Engineer: The target is the ribosomal silencing factor RsfS from Bacteroidota: MVKTVKDPLVSKLTKALKSKKAQNILVLDMRETGQNVCDFFIICHGTSGVQAQGIAENSIRELRKEEGFKPIQVEGLANAEWILVDYGNVVAHIFREDMREFFRLEDLWADAKITTV

The starting design is a 92-residue minibinder: MSEEELEEALKAIRELEEKVEKAIKDGEPKVTVEEALRVARKLPEGEFREIIEGQIALLREPITIRKLRKMLILLKIMEANVKEELRRLRAQ

The predicted pose of the binder on its target:
């Protein structure tokens, strides 16, 4: 039996995103989907590229400072249309709002368990 | 686009997905931006294709293993789009 285990990184990352007013934060549990991209996606947006960039930078800084978590890779930060912050088993997607609506990433994995934060 | 053209696009997308998944698993980034752009150009012309092509170009050479994760997600987005276009065409 596979338990739904809340990953400590998921908890801390969603808290950091929320503190910087990231919008519509979703956690997708990917472990049962047959897609082995990662264990969890976190999907949220800022209302502008500047806000999305600030959300991402703040979350990276807080997790590094408080818990010692470092991202493996950050993609798209300067452009701020679709920012991917990769921690290995957890990948955060911080979109500019129009790009989130355009891509609808959360709809791609029908079997993922979705939690609203 | 015709049903046949959309099916060809879907096949190309899936083939590149498999190649990217293998590259991630093997730790050998043997996929290029141009390969991905060539697949993206099989999408129907319009805003969706332009945005996809832009996101692929932003990955920039050289493609590292870490960049392949974003590429794979882009390919899955493309696949979903083509499947929806096929569904719409078949429903007419």

How does it sit?

Analyst: Binder helix 3 rests against target Met99, Phe102 and Phe103. Helix 4 lies across the target's strands, covering target Trp82 and pairing binder Arg69 with target Asp86. All structures and binding outcomes here are computed predictions, not measurements.

Engineer: In the first trial, does F48I leave binding better or worse?

Analyst: Neither; predicted binding is about equal. Isoleucine meets target Phe102 from helix 3 as phenylalanine does, so the ring seems dispensable. The start remains the current lead.

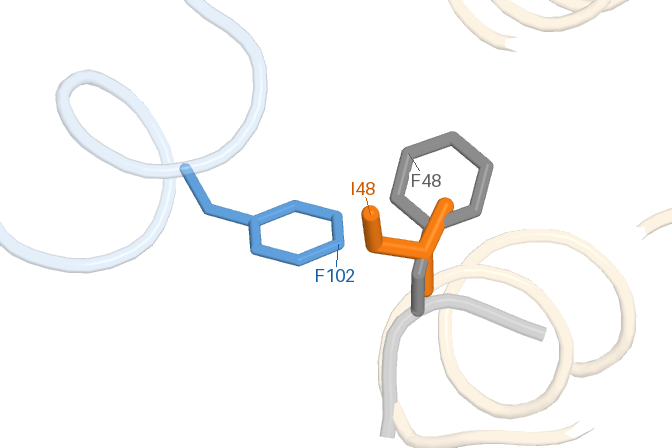
F48I beside target Phe102, with the old side chain gray, the new one orange and target residues blue. These views use one predicted model apiece and draw its polar contacts as dashes; the text goes by what most predictions agree on, which may be fewer bonds.

Engineer: Does E47D/F48R/K67R compromise binding?

Analyst: No, it is predicted to match the current lead, which stays. On helix 4, Arg67 gains a salt bridge with target Glu75 and a backbone hydrogen bond with target Gln73. Arg48 still meets target Phe102, while Asp47 loses a faint contact there. The added bonds bring no evident net benefit.

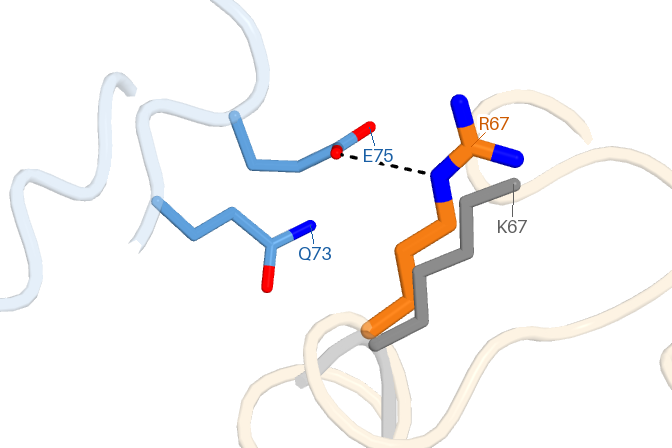
K67R with target Gln73 and Glu75.

Engineer: Is E47I/F48V/K76R a downgrade?

Analyst: Yes, a large predicted one. Originally, binder positions 47 and 48 face target Phe102, and Lys76 grazes target Gln35, Leu108 and Trp109. The variant cannot be placed reliably, so contacts don't explain the drop.

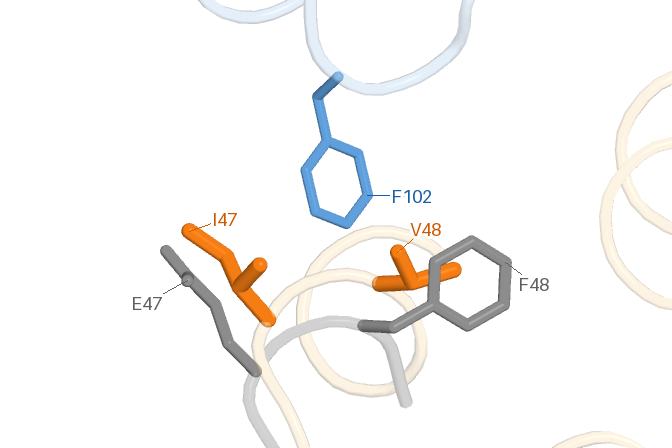
E47I/F48V overlaid on the earlier pose, near target Phe102.

Engineer: Is binding better or worse with K70Y/I77K?

Analyst: Far worse, by prediction, with no dependable pose. In the current lead, Lys70 hydrogen-bonds to the backbone of target Trp82, and Ile77 nestles against target Trp82, Phe103 and Leu105. Putting a charge into that greasy patch is plausibly costly, though the tyrosine may contribute.

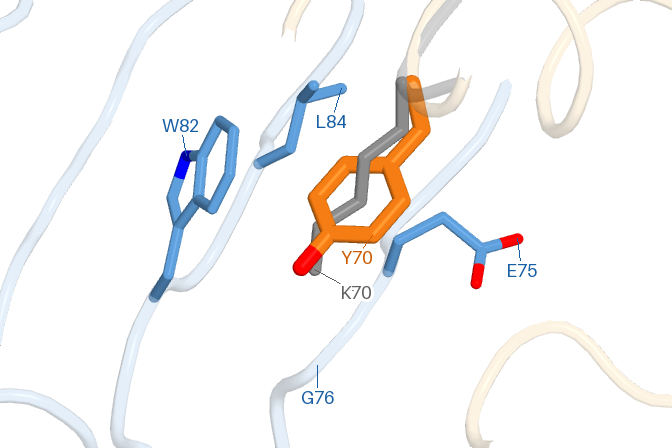
K70Y overlaid on the earlier pose, near target Glu75, Trp82 and Leu84.

Engineer: Does R66P compromise binding?

Analyst: No, it's a large predicted improvement and becomes the current lead. Arginine lies against target Ile72 and Gln73; proline meets target Gln73 and Asp86. Binder Thr64 gains a hydrogen bond to target Gln73 and binder Lys67 settles against target Glu75, although binder Ile77 loses target Trp82. Proline restricts the backbone and may steady the start of helix 4.

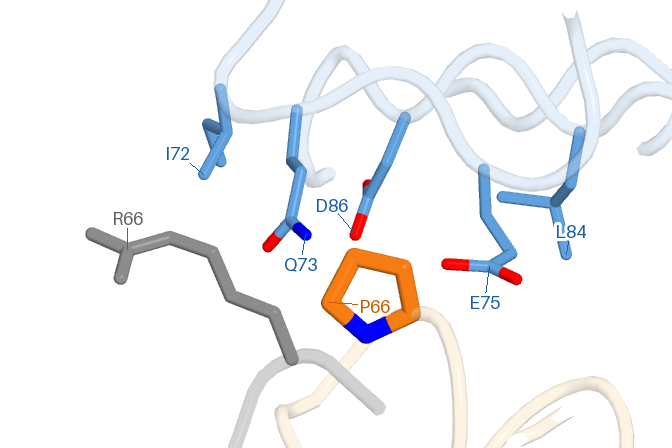
R66P with target Ile72, Gln73 and Asp86.

Engineer: Should Q55M/T64I/L74A count as a downgrade?

Analyst: Yes, a severe one in the prediction, and its placement is uncertain. The side chains that hydrogen-bond to target Glu81 and Gln73, binder Gln55 and loop residue Thr64, become nonpolar. Leu74, which covers target Trp82 and Phe103, shrinks. Any of these could matter.

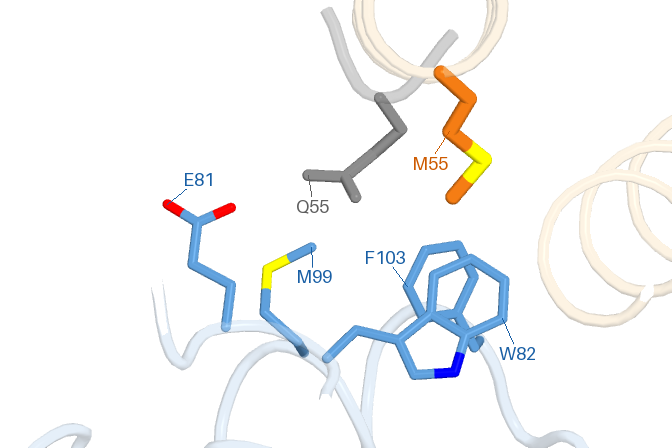
Q55M overlaid on the earlier pose, near target Glu81, Met99 and Phe103.

Engineer: With Q55S/T64A, does the binder hold the target more or less tightly than the current lead does?

Analyst: Predicted binding is far weaker. The hydrogen bonds to target Glu81 and Gln73 disappear, leaving Ser55 skimming target Phe103 and Ala64 skimming target Gln73. Serine is polar but probably too short to replace glutamine, though neither substitution is isolated.

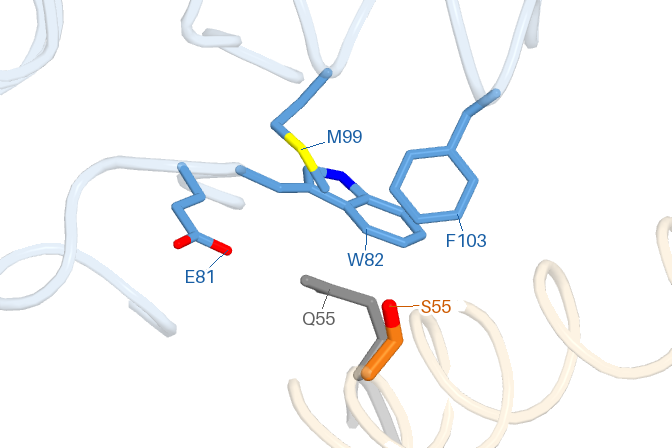
Q55S with target Glu81 and Phe103.

Engineer: Does I51M/R69V/K70L compromise binding?

Analyst: Yes, the predicted loss is large. Met51 reaches more of the target's helix, but Val69 gives up arginine's salt bridge with target Asp86 and its hydrogen bonds to the backbone of target Val37 and Gly88. Leu70 loses the bond to target Trp82. The added packing apparently cannot repay those polar losses.

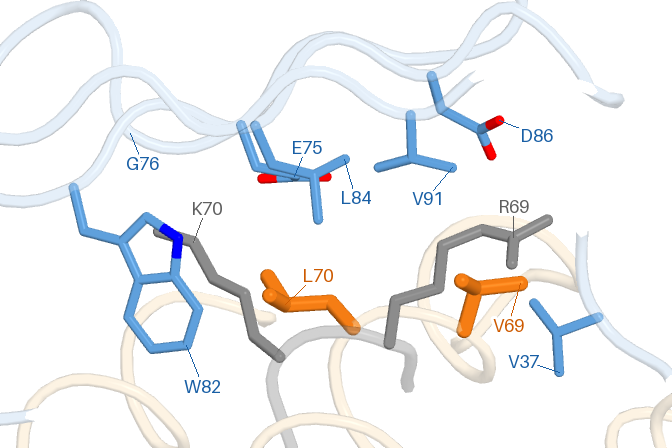
R69V/K70L with target Val37, Trp82 and Asp86.

Engineer: Would K76V/N81F be a downgrade?

Analyst: No, a large predicted upgrade, and both are carried forward. Val76 rests against target Gln35, replacing lysine's hydrogen bond there and its contact with target Trp109. Phe81 brushes target Leu108, where asparagine had no stable partner. The pose shifts: binder helix 3 leaves target Phe102 and Glu81 and gains contacts with target Trp82 and Phe103. That reseating may explain the gain, which belongs to the pair.

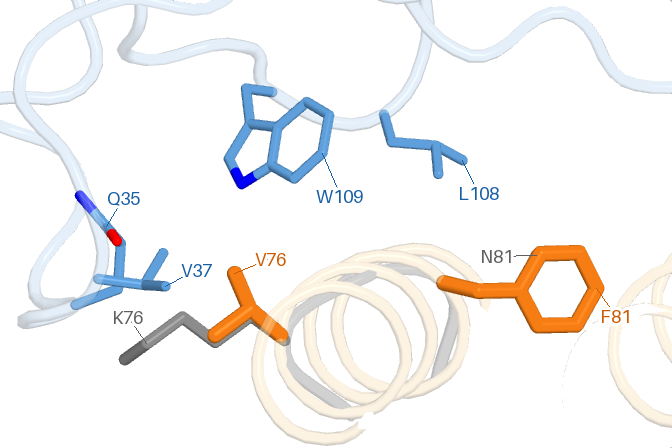
K76V/N81F near target Gln35 and Leu108, with the old binder overlaid on the new pose.

Engineer: Is F48D/L58V/V76A better or worse?

Analyst: Far worse, as modelled. Asp48 loses the packing against target Phe103, Ala76 loses target Gln35, and position 58 stays marginal. The pose moves, taking binder Ile51 and Gln55 off target Trp82. A carboxylate facing aromatic rings and a smaller side chain at 76 could both contribute.

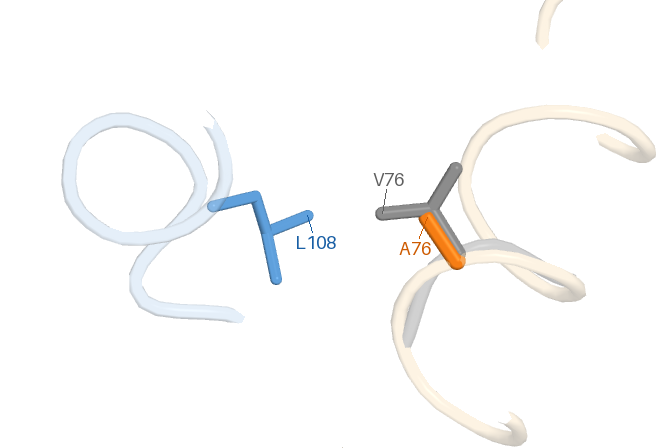
V76A near target Leu108, with the old binder overlaid on the new pose.

Engineer: Does K70S/I73R/L74G compromise binding?

Analyst: Yes, predicted binding falls sharply, and no trustworthy pose emerges. The substitutions remove Lys70's salt bridge with target Glu75, replace Ile73 against target Val37, Leu84 and Val91, and strip Leu74 from target Trp82. Glycine may also loosen the helix.

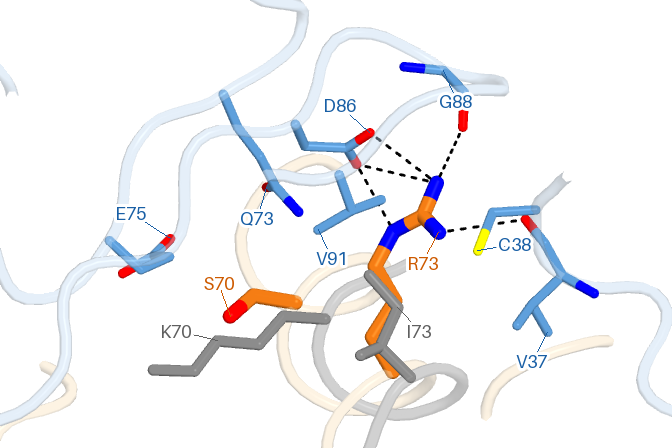
K70S/I73R with target Val37, Glu75 and Asp86.

Engineer: Is K67S/K70I/E84K a step down?

Analyst: No, a predicted upgrade, and it becomes the current lead. Ser67 turns a glancing contact with target Gln73 into a hydrogen bond. Ile70 trades lysine's salt bridge for packing against target Gln73 and Glu75. Binder position 84, previously unengaged, now bonds to the backbone of target Asp107 and leans on target Leu108. Binder Ile52 and Gln55 also gain packing and a hydrogen bond, respectively, at target Trp82. The credit can't be divided.

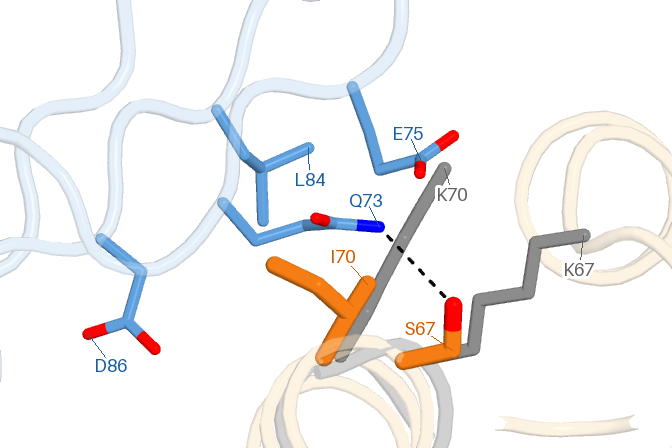
K67S/K70I with target Gln73 and Glu75.

Engineer: Does L74F help or hurt?

Analyst: Neither; expected binding is about equal, so leucine stays. The ring keeps target Trp82 and adds target Leu84, but binder Gln55 loses that same partner, suggesting an even trade.

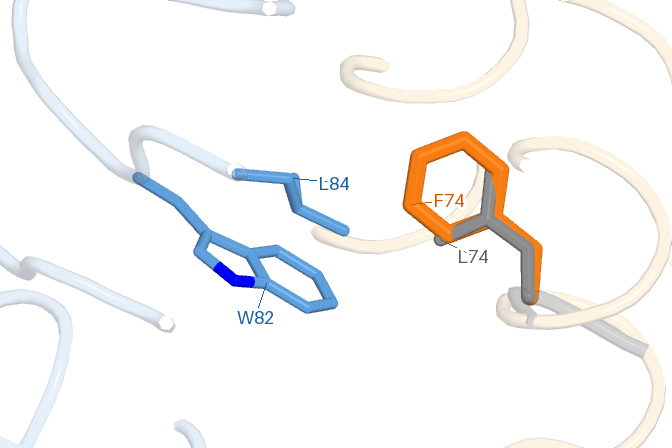
L74F with target Trp82 and Leu84.

Engineer: Does F48V/I52A compromise binding?

Analyst: No, it's a predicted match, and the current lead stands. Val48 keeps target Phe103 but loses target Leu108; Ala52 leaves target Trp82 and only grazes target Phe103. Bulk at these helix 3 positions seems optional.

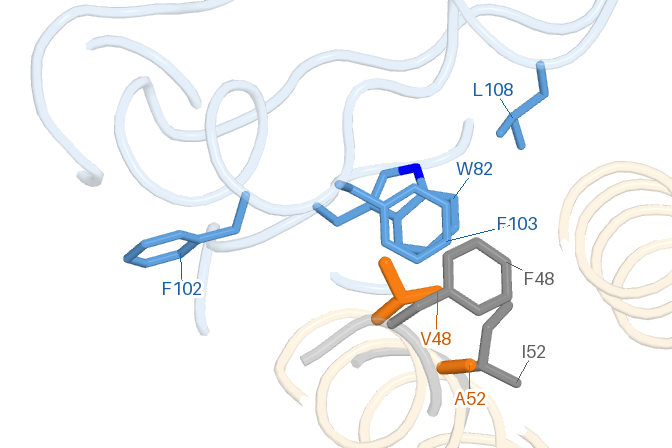
F48V/I52A with target Trp82, Phe103 and Leu108.

Engineer: Is I73R alone a downgrade?

Analyst: No, a lateral move in the prediction, and it isn't kept. Arg73 loses target Phe41 but bonds to target Asp86 and the backbone of target Gly88, while binder Arg69 loses its backbone bonds. The arginines appear to compete. The level outcome hints that K70S/L74G drove the earlier triple's loss, though the background differs.

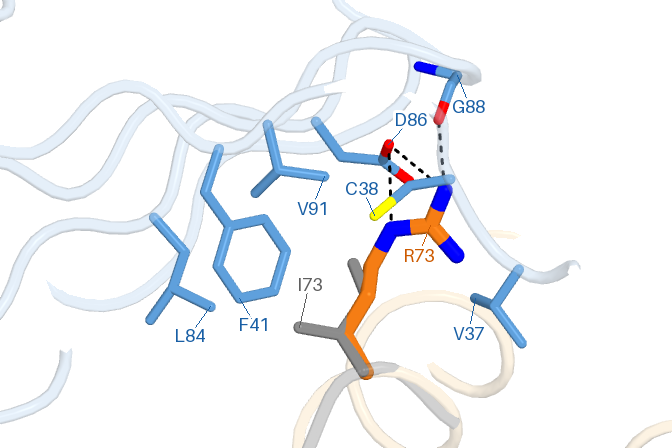
I73R with target Phe41, Asp86 and Gly88.

Engineer: Is binding better or worse with F48W/I52V/L74M?

Analyst: Predicted binding is about the same, so none is retained. Trp48 gains a hydrogen bond to the backbone of target Phe103 but leaves target Leu108. Val52 loses target Trp82, which Met74 still covers. These positions seem to accept varied hydrophobic shapes.

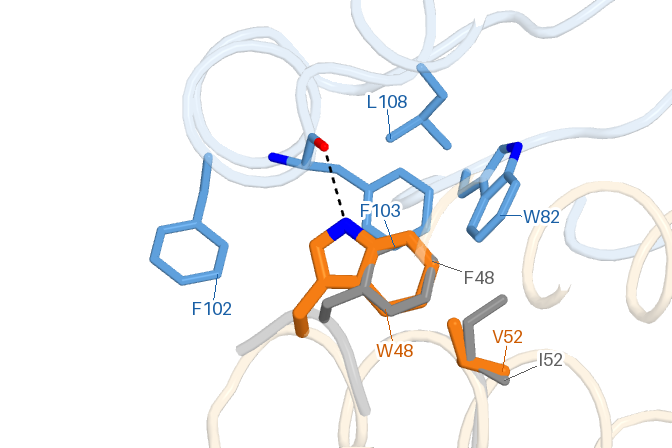
F48W/I52V with target Trp82, Phe103 and Leu108.

Engineer: Does I52M/L89A compromise binding?

Analyst: No, computed binding matches the current lead, which stays. Methionine preserves isoleucine's contacts with target Trp82 and Phe103, and binder position 89 has no lasting target contact either way.

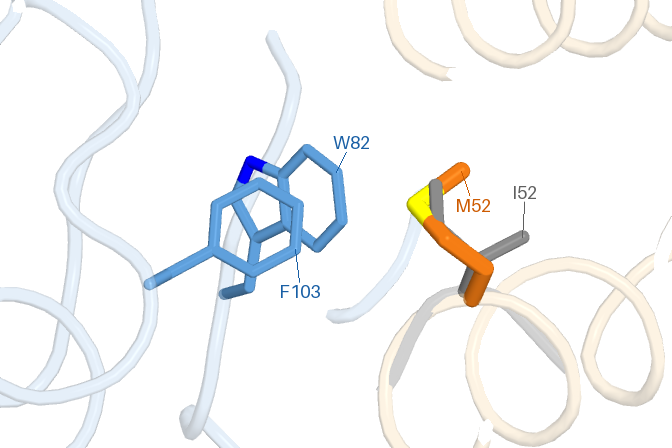
I52M with target Trp82 and Phe103.

Engineer: Should L58M/I73V be considered a downgrade?

Analyst: No, it is predicted to be level and isn't adopted. Position 58 stays at the fringe. Val73 loses target Asp86 and Val91 but holds target Val37 and Phe41, which may be enough.

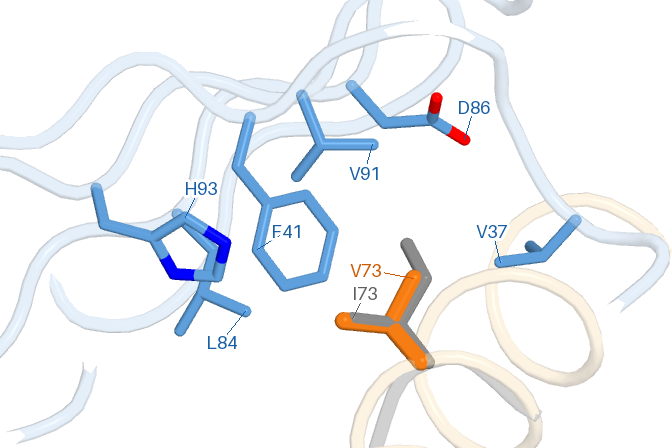
I73V with target Val37, Phe41, Asp86 and Val91.

Engineer: Which design ranks best overall?

Analyst: The one carrying R66P/K67S/K70I/K76V/N81F/E84K, predicted to bind far better than the start, with a confidently modelled interface: MSEEELEEALKAIRELEEKVEKAIKDGEPKVTVEEALRVARKLPEGEFREIIEGQIALLREPITIPSLRIMLILLVIMEAFVKKELRRLRAQ

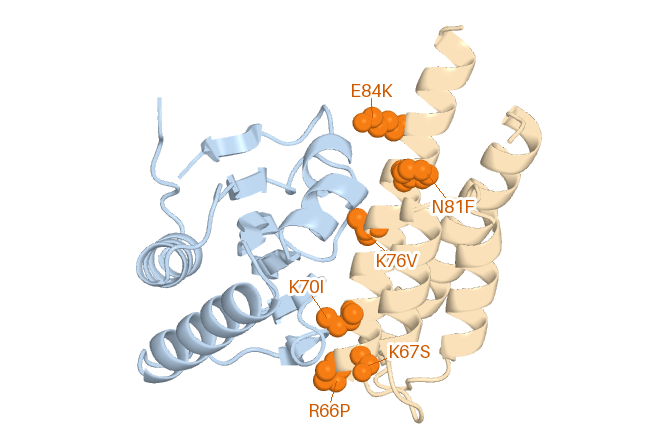
The final complex, with the target pale blue, the binder pale orange and side chains that differ from the start as orange spheres.

Engineer: What does this target want from a binder?

Analyst: The predictions favor a hydrophobic core: binder Ile51, Leu74 and Ile77 around target Trp82, and binder Ile73 against target Val37 and Phe41. Polar binder side chains border it, with Gln55 reaching the target's backbone, Ser67 bonding to target Gln73, and Arg69 pairing with target Asp86.

They also favor proline at binder position 66, the only gain traced to one substitution. Val76 with Phe81, and Ser67 with Ile70 and Lys84, are supported as groups. Positions 48, 52, 73 and 74 tolerate other hydrophobic side chains.

On the evidence of combined substitutions only, they suggest avoiding lysine at 77, aspartate at 48, very small residues at 74, and loss of the hydrogen-bonding side chains of binder Gln55, Thr64 and Arg69.